Reshaping a minibinder against a flatworm CPEB protein

The target was a ZZ domain-containing cytoplasmic polyadenylation element-binding (CPEB) protein from Platyhelminthes, possibly only part of the full chain: MRPGAQRPDAKWTVFIGALHGMITAEALCAIMNDLFGNVVFSALDTDKYKYPIGSGRVSFSSHKSYMRAVTANFVDVRTPKFSKTIQIDPYLEDSVCNHCNVYPGLYFCRALDCFQYFCPSCWQLWHNSAELLYNHKPLRRTIKPITERS

The starting binder was an 84-residue helical miniprotein: NPSRILRNQAEGFSRRVEILAEIRPQFSRKELIELVSSMLIVARFLARFVRENGGDGDSEEVREILAELDSAMESLREILRSLQ

Predicted structure:
Amino acid sequence: MRPGAQRPDAKWTVFIGALHGMITAEALCAIMNDLFGNVVFSALDTDKYKYPIGSGRVSFSSHKSYMRAVTANFVDVRTPKFSKTIQIDPYLEDSVCNHCNVYPGLYFCRALDCFQYFCPSCWQLWHNSAELLYNHKPLRRTIKPITERS
Amino acid sequence: NPSRILRNQAEGFSRRVEILAEIRPQFSRKELIELVSSMLIVARFLARFVRENGGDGDSEEVREILAELDSAMESLREILRSLQ
């Protein structure tokens, strides 16, 4: 599997943060595949000079592998050359609020009991409905500036 | 389609319950109790939402969706009992 060969849809994709500076996409793939299985894509994020910035993306072919990875959240990676705790976040896409199905789902709740997109209003209504939901924190969708070709 | 949205929500919830059963060693006992309790609350809210928004009320699809949520809730209760 290689960066850029057959880029899958954002489905079952995670962001990986806090990567060691010398890790390669191949090493990231091997690590994630050993831990969770079914990796089909991996890539490192780079700055404008093409140097790694400590994050990357990994896609799975299996919902189970994806959920295992997202739920793990932080993983200790120990190799002969380094030891590092990496951060695993869900990759977020454009979506409507899964609660009202009307407004954009600007927030995402990564908690296993919720695991869905919310508009700001539905976030408040839902997470105030029970004390066990109060401590959930929204993830905001990452929005890149787009010079759209229209 | 409202019925597909409701079914997707129930199926998504059921899949997360199945996954929880497989990954429960990743949680401490306290974390797992709190998570399962929270998921039971979510399941009851979803069931109420399905009853209130399931079209003409007693369709076979609504009953199938509710049965799936009930099965997921039974799985969650079993996990909770094993922890207490």

The site included a target helical face running from His63 to Ala72, loop residues Asn98 to Asn101, the stretch from Leu112 to Gln116, and a helical patch around Trp126 and Leu132. The binder approached with helices 1 and 2. All structures and verdicts here came from computation, not from measured affinities. Each design was built on and compared with the best so far, the incumbent.

Design 1. F13Q, R15Q, I23K and Q26N, all in helix 1, were together predicted to be severely damaging. Binder Arg15 had hydrogen-bonded to target His63 and Ile23 had rested on Thr71, while Phe13 and Gln26 only grazed the target. Trading greasy side chains for polar ones may have hurt, but no reliable complex emerged to test that idea.

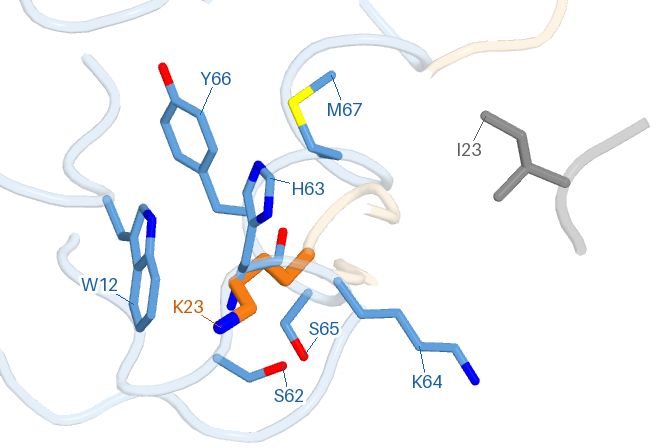
I23K, overlaid on the earlier pose near target His63, Lys64 and Met67, with the old side chain gray, the new one orange and target residues blue. Each close-up shows one of several predicted models, with close polar atoms joined by dashes; the text counts only contacts that most of the models share.

Design 2. With I19M in helix 1 and S59P in helix 3, predicted binding was far weaker. The model could not place the binder with confidence. Binder Ile19 had lain against target Lys64 and Met67, and Ser59 had no lasting contact. Proline can disrupt a helix, which made it a plausible but unproven culprit.

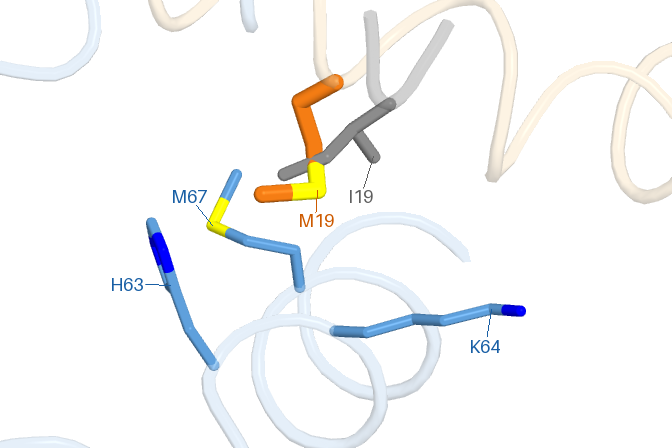
I19M beside target His63, Lys64 and Met67.

Design 3. Combining Q9E and I19E in helix 1 with S37T and F45W in helix 2 was predicted to do heavy damage. Binder Gln9 had hydrogen-bonded to the backbone of target Asn98, and Phe45 had leaned on Trp126. Glutamate cannot normally donate a hydrogen bond, and it also put charge where Ile19 had met Met67. With no dependable pose, these remained suspicions.

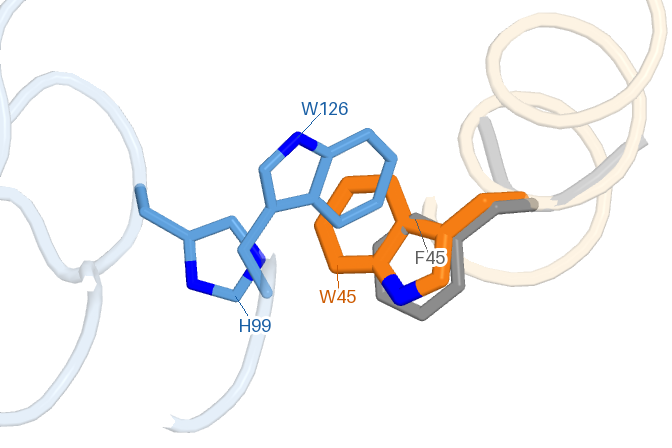
F45W, overlaid on the earlier pose, with target His99 and Trp126.

Design 4. The single helix 2 change S38Y was predicted to weaken binding drastically. Binder Ser38 had hydrogen-bonded to target Asp113 while fitting against Leu132. No trustworthy pose remained, suggesting that this pocket had room for serine's hydroxyl but not for one carried on a large ring.

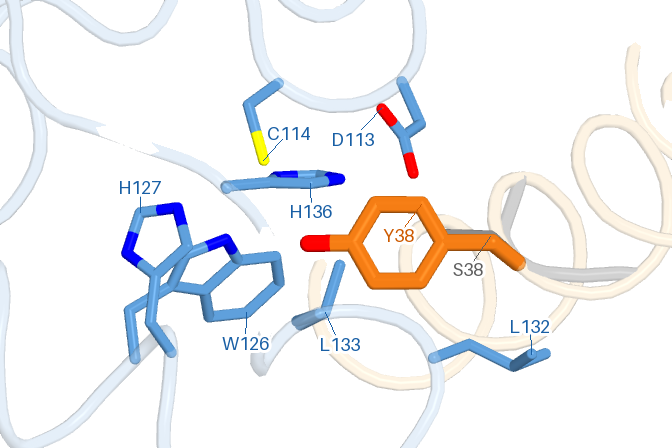
S38Y, overlaid on the earlier pose, among target Asp113, Trp126, Leu132 and His136.

Design 5. I19Y in helix 1, plus S37E, M39L and F45Y in helix 2, was predicted to be highly damaging. Binder Ile19, Met39 and Phe45 had touched target Met67, Asp113 and Trp126, respectively. The tyrosines added bulk and polarity at packed positions, but the docking was too uncertain to single out a cause.

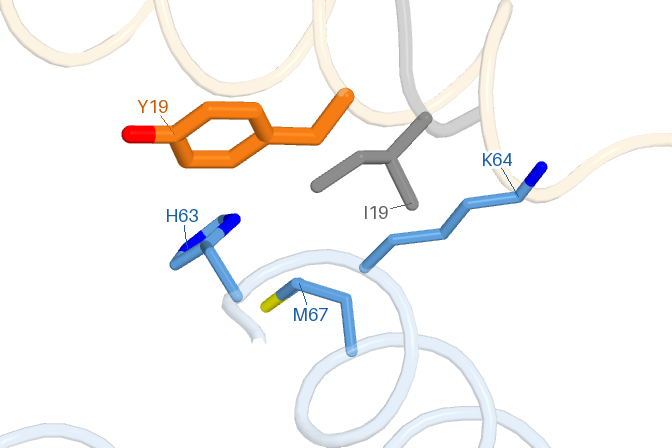
I19Y beside target His63, Lys64 and Met67.

Design 6. M39F and F49R, both in helix 2, were predicted to be advantageous, and this design became the incumbent. Binder Met39 had touched target Asp113, whereas the phenylalanine ring also reached hydrophobic Leu112. Phe49 had only brushed target His99, but the long, donor-rich arginine lay against it and hydrogen-bonded to its backbone. Either change, or both, could have supplied the gain.

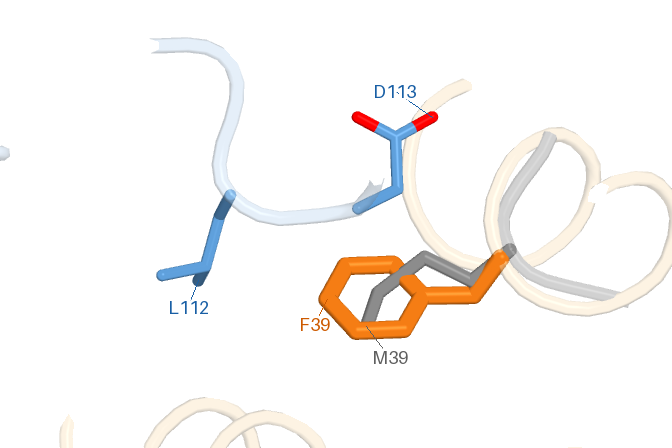
M39F with target Leu112 and Asp113.

Design 7. The helix 1 changes R16K, L20M and I23K, together with R49N in helix 2, were predicted to bind much more weakly. Binder Arg16 had hydrogen-bonded to the target backbone at Leu112 and Cys114, Leu20 had covered Leu112, and Ile23 had met Arg68 and Thr71. Lysine and asparagine lack arginine's broad guanidinium group, a possible explanation, although no credible complex was found.

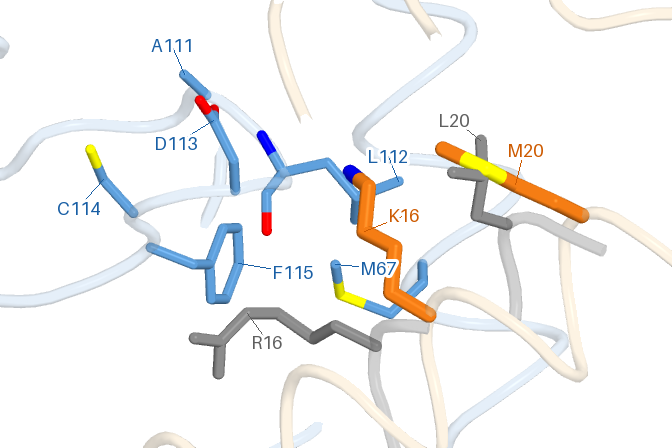
R16K and L20M, overlaid on the earlier pose, near target Met67, Leu112, Cys114 and Phe115.

Design 8. Pairing I19T in helix 1 with S38H in helix 2 was predicted to be damaging. The smaller threonine kept target His63 and Met67 but lost Lys64. Binder His38 leaned on target Leu132 and gave up serine's hydrogen bond to Asp113. New hydrogen bonds from binder Gln9 and Gln26 apparently did not offset these and other losses.

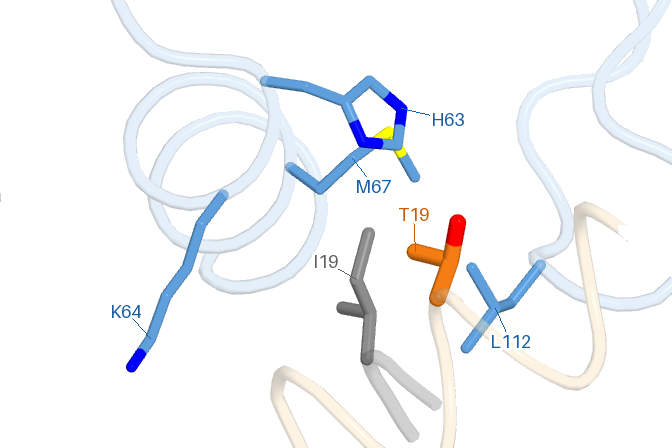
I19T with target His63, Lys64, Met67 and Leu112.

Design 9. F45L alone, in helix 2, was predicted to bind more tightly and was carried forward. Leucine touched target Trp126 and Ser129 just as phenylalanine had, while binder Ile41 lost contact with Ala130. The contacts did not explain the gain, though a smaller aliphatic side chain may simply have fitted better.

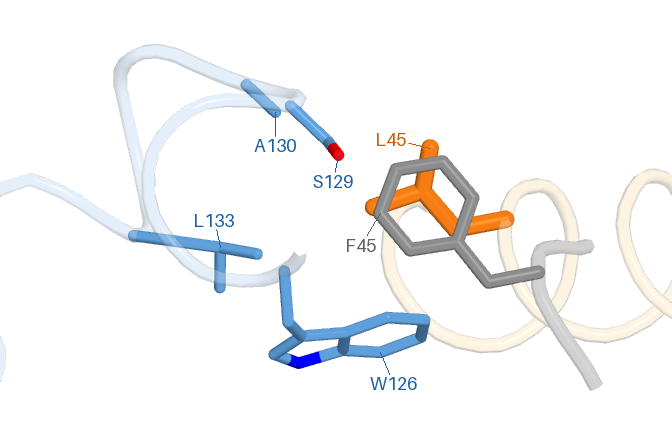
F45L with target Trp126, Ser129, Ala130 and Leu133.

Design 10. I33R, in helix 2, was predicted to be tolerated, with little difference, so the incumbent stayed. Neither side chain engaged the target consistently, which probably explains why the added charge mattered so little.

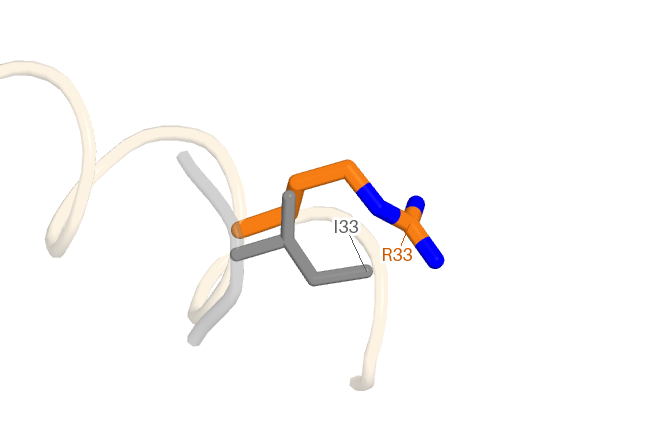
I33R, with no target residue close enough to draw.

Design 11. I19M, R24M and P25D in helix 1, with E61A in helix 3, were predicted to be advantageous and gave a new incumbent. Only binder Met19 steadily touched the target, meeting His63, Lys64 and Met67 as isoleucine had. Elsewhere, binder Gln9 gained a hydrogen bond to the Asn98 backbone and Arg16 settled against Cys114, while Arg15 and Glu22 lost packing. Removing a helical proline may have helped, but no change was isolated. The result also cast further suspicion on S59P in design 2.

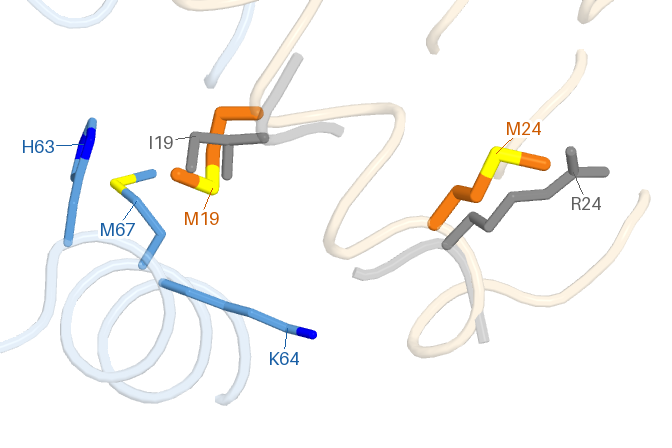
I19M and R24M, with target His63, Lys64 and Met67.

Design 12. For R16I in helix 1 and F39M, L46I and R49T in helix 2, the prediction was much weaker binding. The binder adopted a different pose, and none of these positions held a stable contact. Gone were the hydrogen bonds from binder Arg16 and Arg49 to target Cys114 and His99, along with the packing of Phe39 on Leu112 and Leu46 on Trp126. The short, branched replacements probably could not match the arginines' reach.

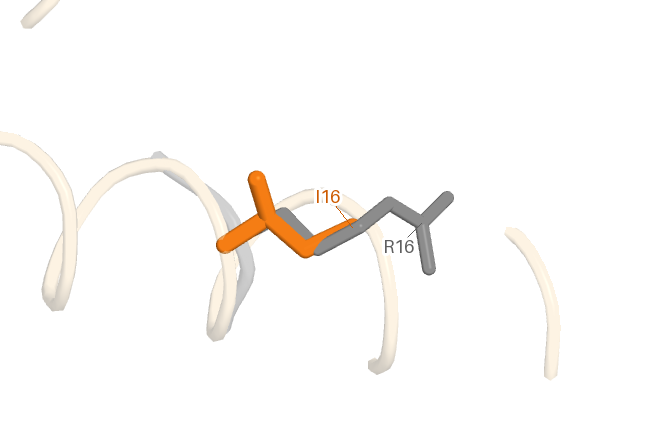
R16I, with the old binder overlaid on the new pose and no target residue near enough to draw.

Design 13. I5V and E22V, in helix 1, were predicted to be tolerated without improving on the incumbent. Binder Val5 preserved isoleucine's contact with target Asn101. Val22 rested against target Lys64, which glutamate had only skimmed, but that extra packing brought no evident benefit.

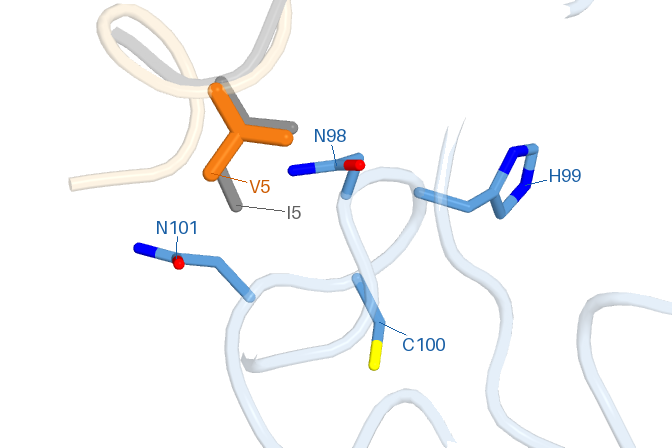
I5V beside the target loop from Asn98 to Asn101.

Design 14. I5Q and Q9N in helix 1, with S38N and F39S in helix 2, were predicted to be badly damaging. Binder residue 5 shifted from target Asn101 to Cys100. The shorter Asn9 lost glutamine's hydrogen bonds to Asn98 and Gln116, Asn38 lost the bond to Asp113, and little Ser39 no longer covered Leu112. Any of these losses could have contributed.

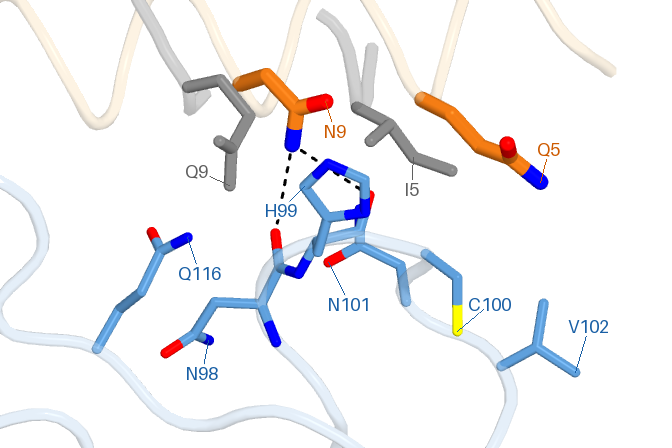
I5Q and Q9N near target Asn98, Cys100, Asn101 and Gln116.

Design 15. With F13I in helix 1 and R49E in helix 2, the design was predicted to bind far more weakly. Binder Phe13 had only grazed target Asp113, and isoleucine made no regular contact. Glu49 lost all of arginine's interactions with His99, and binder Leu46 came off Trp126. A carboxylate cannot donate to a backbone carbonyl, making R49E the likelier cause, though it was not tested alone.

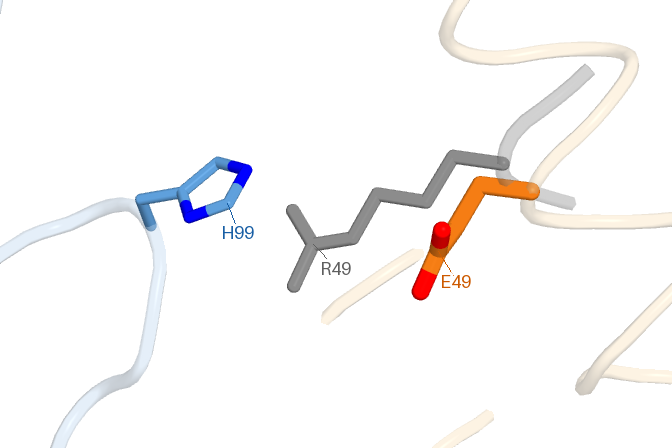
R49E beside target His99.

Design 16. I5V in helix 1 and I41V in helix 2 were predicted to be tolerated, scarcely differing from the incumbent, which stayed. Binder Val5 only skimmed the target loop around Asn101, while Val41 kept isoleucine's contact with Leu132. Both positions seemed able to spare a methyl group.

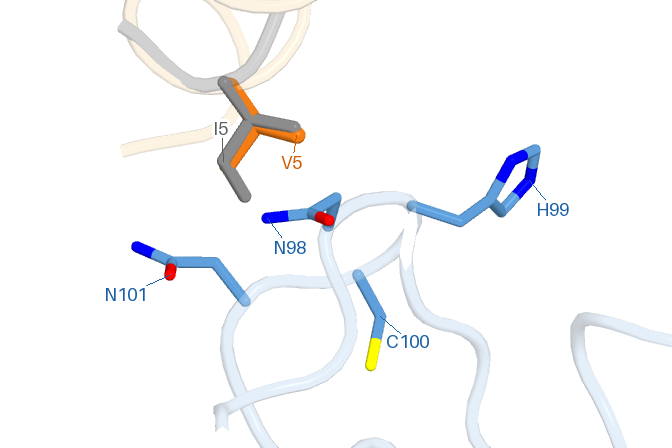
I5V with target Asn98, His99, Cys100 and Asn101.

The best overall was design 11, which carried I19M, R24M, P25D, M39F, F45L, F49R and E61A. It had a confidently modelled interface and was predicted to bind far more tightly than the starting binder: NPSRILRNQAEGFSRRVEMLAEIMDQFSRKELIELVSSFLIVARLLARRVRENGGDGDSEAVREILAELDSAMESLREILRSLQ

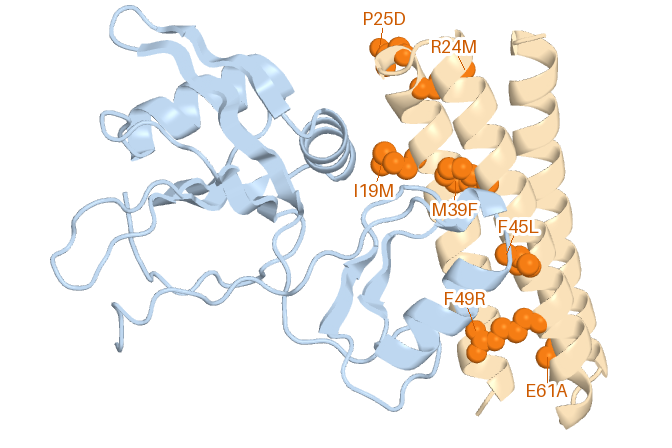
The whole final complex, with the target pale blue, the binder pale orange and side chains that differ from the start as orange spheres.

For this target, the predictions favored hydrophobic packing framed by well-placed hydrogen bonds. On binder helix 1, that meant Gln9 reaching target Asn98 and Gln116, Arg16 meeting the Cys114 backbone, methionine or isoleucine at 19 against Met67, and Leu20 on Leu112. On helix 2, they favored a small serine at 38 for target Asp113, Phe39 over Leu112, aliphatic Val42, Leu45 and Leu46 around Trp126, and Arg49 reaching His99. Binder positions 5, 22, 33 and 41 allowed some variation.

The clearest thing to avoid was bulk at position 38, and leucine was preferred to phenylalanine at 45. Replacing Arg16 or Arg49, putting polar residues at 19 or 23, and adding proline to helix 3 also accompanied weaker predicted binding, though always alongside other changes.